# Designing a minibinder for an Escherichia fimbrial protein

The target is a fimbrial protein from Escherichia.

Target sequence: MYGTISRDTPVDYSQPMANVYVRGDITAPQTCEINSLQPINFDFSTIPAADFSSVAGSAISARKITKTVTIKCENLGILNTDDITTSFYATEPSTDNSMVKTSNPNVGVKIYDKNNREISVNGGELPTDMGPSTVYGEKAGHVTFSAAPASLTGARPVPGTFTATATITIEIVR

Starting binder: MSKKEQLKRLKSYTVFELETGYIDVEFDDGEIKTFYVEIKGYTAKVYDEDGNQILLIEPVLIKSTVKPN

Every structure and outcome here is a computed prediction, not a laboratory measurement.

## Round 1

Q: Binder K4 grazes target E171, G51 grazes target P29, and I54 pairs its backbone with target I172. How does K4R+G51L+I54N affect predicted binding?

A: Negatively, so the starting binder remains the current lead. R4 has no lasting contact, while L51 and N54 keep the old ones. Asparagine may suit the binder's strand 4 less than isoleucine, but no change is tested alone.

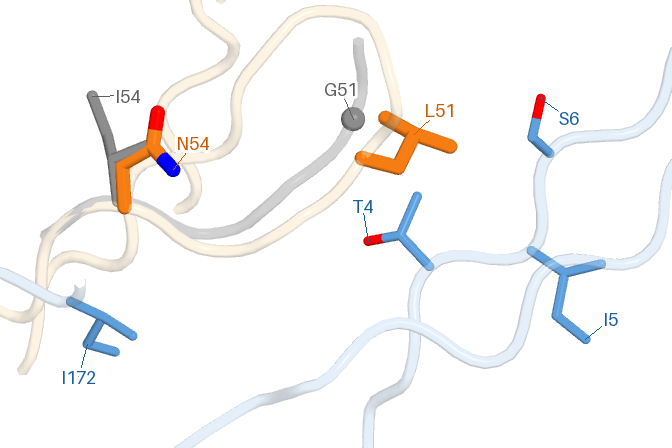
I54N and G51L with target T4, I5, S6 and I172; old side chains are gray, new ones orange and target residues blue. Here and below, any dashes link polar atoms that lie close in one sampled model; the description keeps to bonds found in a majority of the models.

## Round 2

Q: K8, in the binder's helix, brushes target Y89; I62, in strand 4, rests against target V109 and A164. Say we build K8W+I62N: gain, loss or no real change in predicted binding?

A: No real change, and neither is kept. W8 packs against and hydrogen-bonds to target Y89. N62 keeps its backbone pairing but now meets target F44 and F162. The tryptophan could be offsetting a cost of polarity at 62.

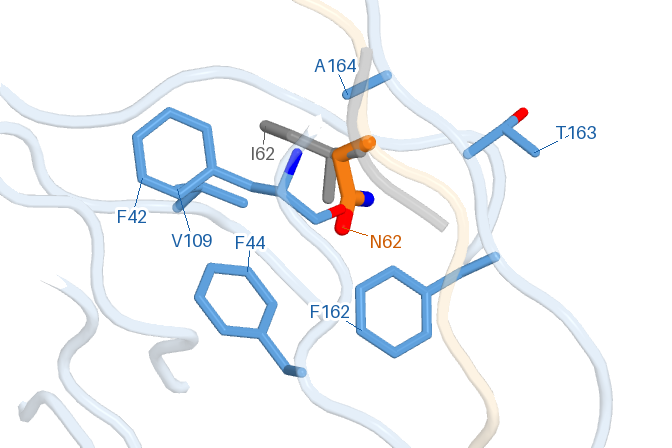
I62N among target F44, V109, F162 and A164.

## Round 3

Q: Binder loop residue Y42 and strand residue L61 both touch target P39, and L55 touches target E171. Is Y42N+L55K+L61R predicted to bind worse?

A: Yes, far worse. The binder can no longer be placed reliably, so its contacts are unknown. Replacing hydrophobic packing groups with polar ones is a plausible cause.

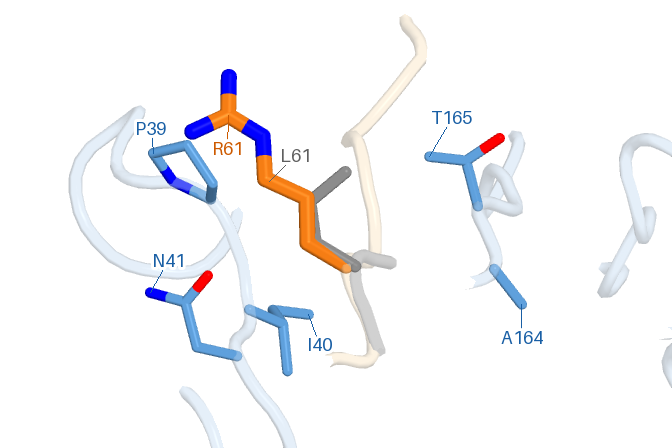
L61R with target P39, I40 and N41.

## Round 4

Q: Helix residue T14 touches target T91 and T167; strand residue V60 nestles among target I40, F42, F88, A166 and I168. What would you expect T14R+V60A to do to binding strength?

A: Probably nothing, and the current lead stays. R14 retains target T91, while A60 retains only target A166, backbone bond included. A smaller nonpolar side chain seems tolerable in this pocket.

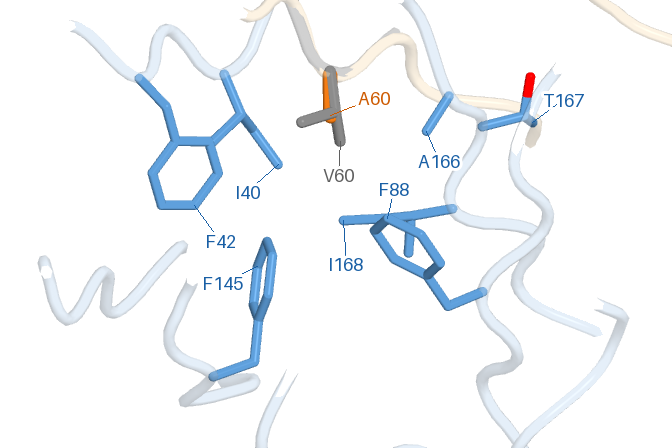
V60A among target I40, F42, F88 and A166.

## Round 5

Q: Binder T14 contacts target T91 and T167, L55 target E171, and K67, late in strand 4, target T46 and P48. Is T14K+L55Q+K67R predicted to be at least as good as the current lead?

A: Yes, it matches it, without replacing it. K14 loses steady contact, Q55 adds a hydrogen bond to target E171, and R67 reproduces the lysine's contacts, as suits a similarly long, positive side chain.

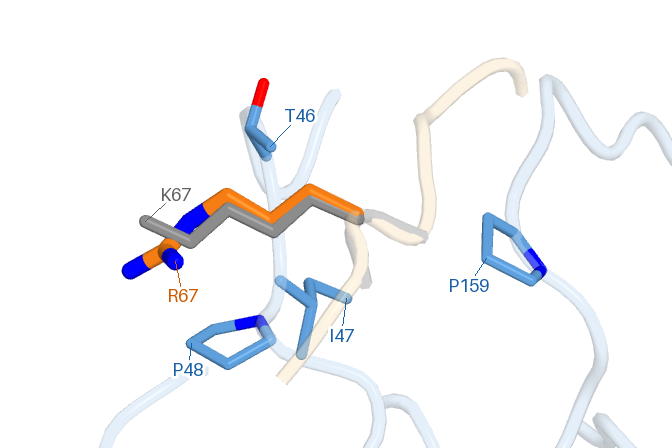
K67R beside target T46, I47 and P48.

## Round 6

Q: In strand 4, P59 and L61 both lie against target P39 and bond to the neighboring target backbone. Is predicted binding lost with P59Q+L61I?

A: No, it improves, and both changes enter the current lead. The backbone bonds persist, and of the pair only I61 still touches target P39. No added contact explains the gain. Removing proline and adding a beta-branched residue may favor a regular strand.

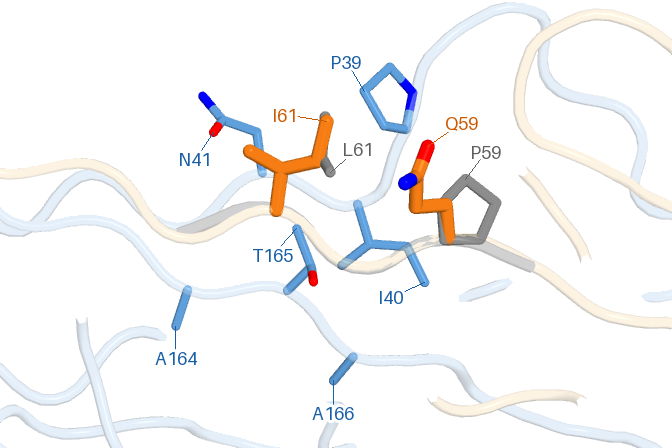
P59Q and L61I with target P39, I40 and N41.

## Round 7

Q: Binder T14 now lacks a steady partner, and T43, in strand 3, only skims target I34. How does T14I+T43V affect predicted binding?

A: It doesn't, really, and neither is kept. Neither new side chain holds a target contact, so the extra hydrophobic surface probably goes unused.

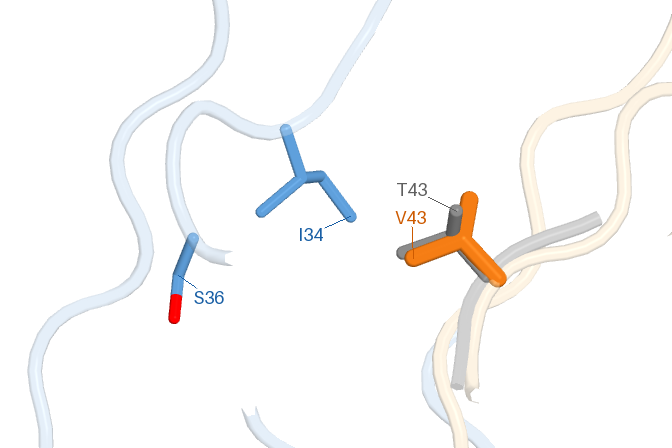
T43V near target I34 and S36.

## Round 8

Q: Binder K4 forms a salt bridge with target E171, L56 sits among target C32, E33, I34 and I170, and I61 touches target P39. Say we build K4F+L56E+I61S: gain, loss or no real change?

A: A large predicted loss. F4 touches target E171 without charge pairing, E56 packs only against target I34, and S61 leaves target P39. Binder K45 also loses its salt bridge to target E33. A negative charge at 56 probably suits neither the hydrophobic site nor that nearby glutamate, though the other changes may contribute.

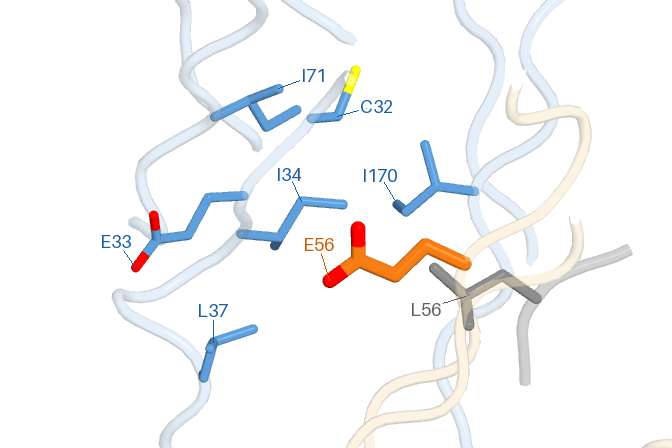
L56E among target C32, E33, I34 and I170.

## Round 9

Q: E58, in strand 4, lies across target I34 and I40. Is E58I predicted to bind worse?

A: No, about equally, so E58 stays. I58 adds packing with target N35 and I168 to no evident benefit. The carbon stretch of glutamate may already cover this surface adequately.

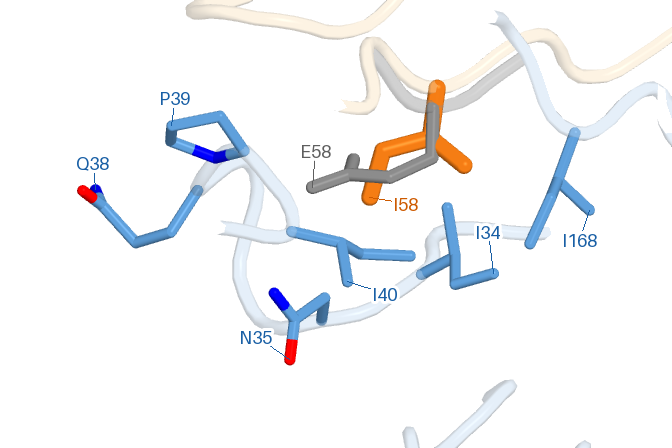
E58I with target I34, N35, I40 and I168.

## Round 10

Q: In strand 3, K45 pairs its charge with target E33 and Y47 has no steady partner; binder I61 touches target P39. What would you expect from K45L+Y47I+I61N?

A: Weaker predicted binding. L45 merely brushes target C32, I47 stays out of contact, and N61 trades target P39 for a hydrogen bond to target N41. That bond apparently cannot repay the lost salt bridge and packing.

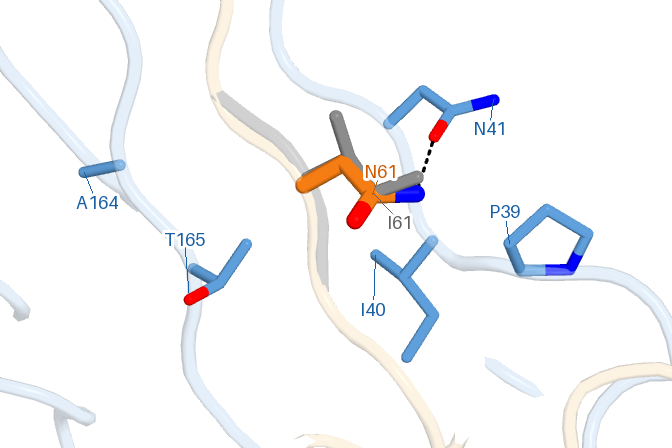
I61N beside target P39, I40 and N41.

## Round 11

Q: Binder K8 engages target Y89 and E171, L56 target C32, E33, I34 and I170, and I57 target T167 and T169. Does K8A+L56K+I57L at least equal the current lead?

A: No, it is predicted to fall far short. K56 gains a salt bridge to target E33 but gives up target C32 and I34. A8 loses the salt bridge to target E171, while L57 keeps its position's contacts. Hydrophobic filling at 56 may matter more than charge pairing, although K8A could share the blame.

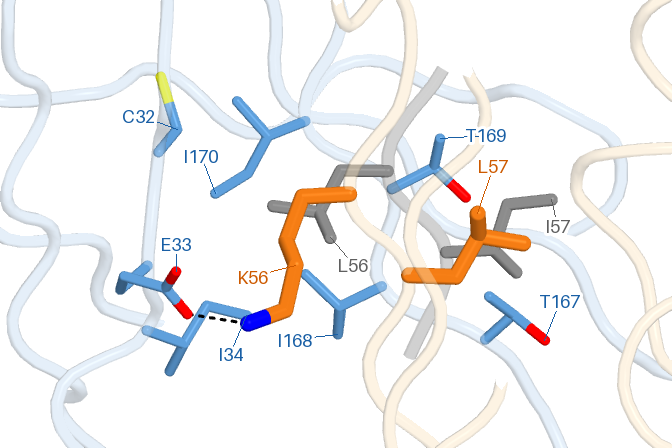
L56K and I57L with target C32, E33, I34, T167 and T169.

## Round 12

Q: Binder I62 packs with target F42, V109 and A164, and V66 with target A49, F52, P157, P159 and F162. Is predicted binding lost with I62Q+V66M?

A: Yes, it declines sharply. Q62 keeps the same hydrophobic neighbors, whereas N62 shifts in round 2. M66 reaches target N104 and V107, leaving target A49 and P159. A buried amide, an overlong methionine or both could be responsible.

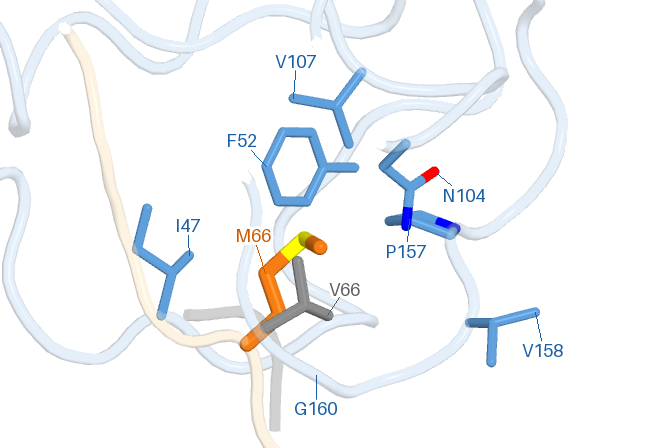
V66M among target F52, N104, V107 and P157.

## Round 13

Q: Binder V66 occupies that pocket around target F52 and F162. How does V66H affect predicted binding?

A: Hardly at all, so valine stays. H66 keeps target P159 and F162, loses target A49, F52 and P157, and adds a hydrogen bond to the backbone of target G160. That bond may compensate for the lost packing.

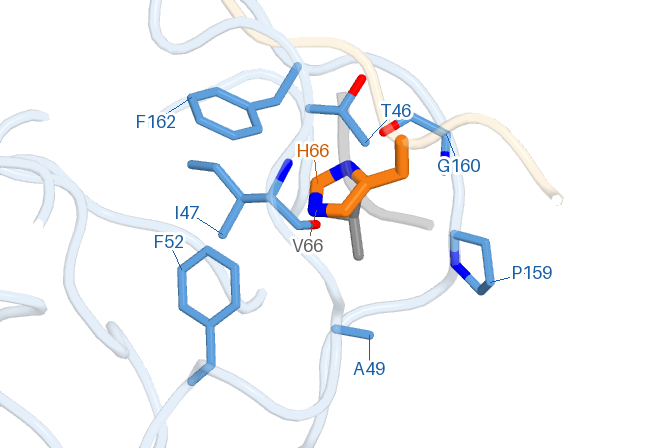
V66H with target F52, P159, G160 and F162.

## Round 14

Q: Binder Y42 touches target Q38 and P39, Y47 has no steady partner, and E58 covers target I34 and I40. Say we build Y42Q+Y47R+E58N: gain, loss or no real change?

A: A large predicted loss. Q42 loses target Q38 and N58 loses target I40, although R47 and N58 bond to the target backbone at Q30 and Q38, respectively. Again, new polar bonds seem a poor exchange for packing, but the individual effects are unresolved.

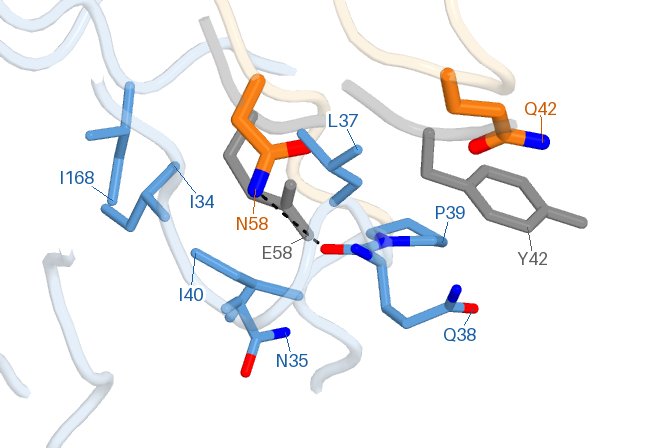
E58N and Y42Q with target I34, Q38, P39 and I40.

## Round 15

Q: D28 sits in a binder loop without lasting target contact. Is D28E predicted to bind worse?

A: No, better, and it joins the current lead. E28 has no lasting contact either, so the contacts do not explain the gain.

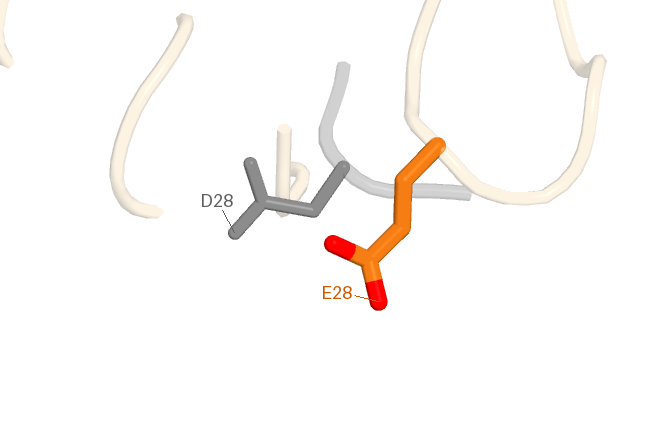
D28E, with no target residue near enough to draw.

## Round 16

Q: Binder V60 packs among target I40, F42, F88, A166 and T167. What would you expect V60S to do to binding strength?

A: Probably weaken it. S60 keeps target A166 and hydrogen-bonds to the backbone of target I40, but loses the other packing. Since alanine is tolerated alongside T14R, the likelier problem is a hydroxyl in a hydrophobic pocket, more than small size.

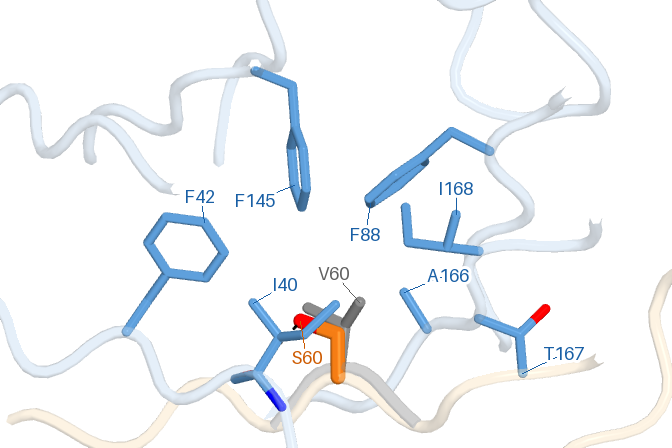
V60S among target I40, F42, F88 and A166.

## Round 17

Q: In the helix, K11 engages target Y89, T167, T169 and E171, and Y13 touches target T165 and T167. Binder loop residue N52 has no steady partner. Does K11L+Y13K+N52R at least equal the current lead?

A: Yes, it is predicted to surpass it, and all three are kept. L11 and R52 hold no target contact, while K13 meets target T91. Binder K4 gains a salt bridge to target E171, and E5 a hydrogen bond to target Y89. The helix may settle more favorably, but no single change can take the credit.

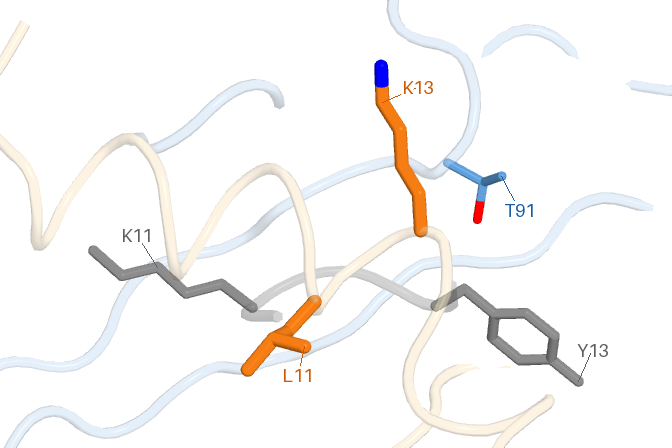
K11L and Y13K with target T91, the old binder overlaid on the new pose.

## Round 18

Q: Helix residue R9 contacts target Y89 and N122, S12 target Y89 and T167, and strand residue V66 the pocket around target F52. Is predicted binding lost with R9H+S12G+V66L?

A: No, it's preserved, and the current lead stays. H9 touches target Y89 and N122, the G12 backbone bonds to target T167, and L66 exchanges target A49 for target I47. The pocket apparently accommodates a slightly larger branched side chain.

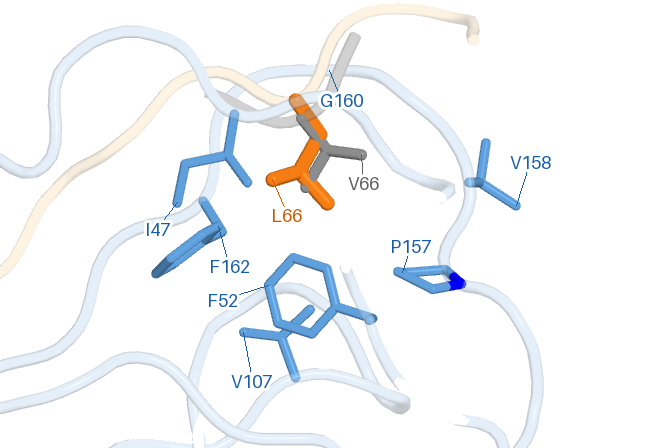
V66L among target I47, F52, P157 and F162.

## The best design

The best design is the round 17 variant. It carries K11L+Y13K+D28E+N52R+P59Q+L61I, has a confidently modelled interface and is predicted to bind far better than the starting binder.

Final sequence: MSKKEQLKRLLSKTVFELETGYIDVEFEDGEIKTFYVEIKGYTAKVYDEDGRQILLIEQVIIKSTVKPN

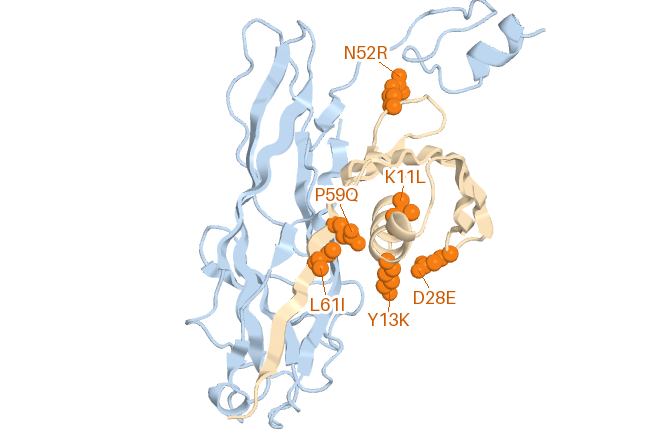
The final complex, target pale blue and binder pale orange, with side chains that differ from the start as orange spheres.

## What this target wants

The predictions favor a long binder strand, residues 54 to 67, whose backbone pairs with target segments I40–A49 and G160–I172. Along it, they favor leucine at 56, a nonpolar residue at 60, and glutamine at 59 together with isoleucine at 61. Position 58 accepts glutamate or isoleucine, and 66 accepts valine, histidine or leucine. Isoleucine suits 62, although asparagine is tolerated alongside K8W.

Around the strand, the favored design keeps Y42 against target P39, K45 paired with target E33, and its helix over target Y89, with K4 and K8 reaching target E171.

The predictions argue directly against serine at 60. From combined changes only, they also disfavor either charge at 56, polar residues at 61, amide side chains at 42, and I62Q+V66M. Above all, they favor preserving hydrophobic packing, which an extra hydrogen bond or salt bridge seldom replaces.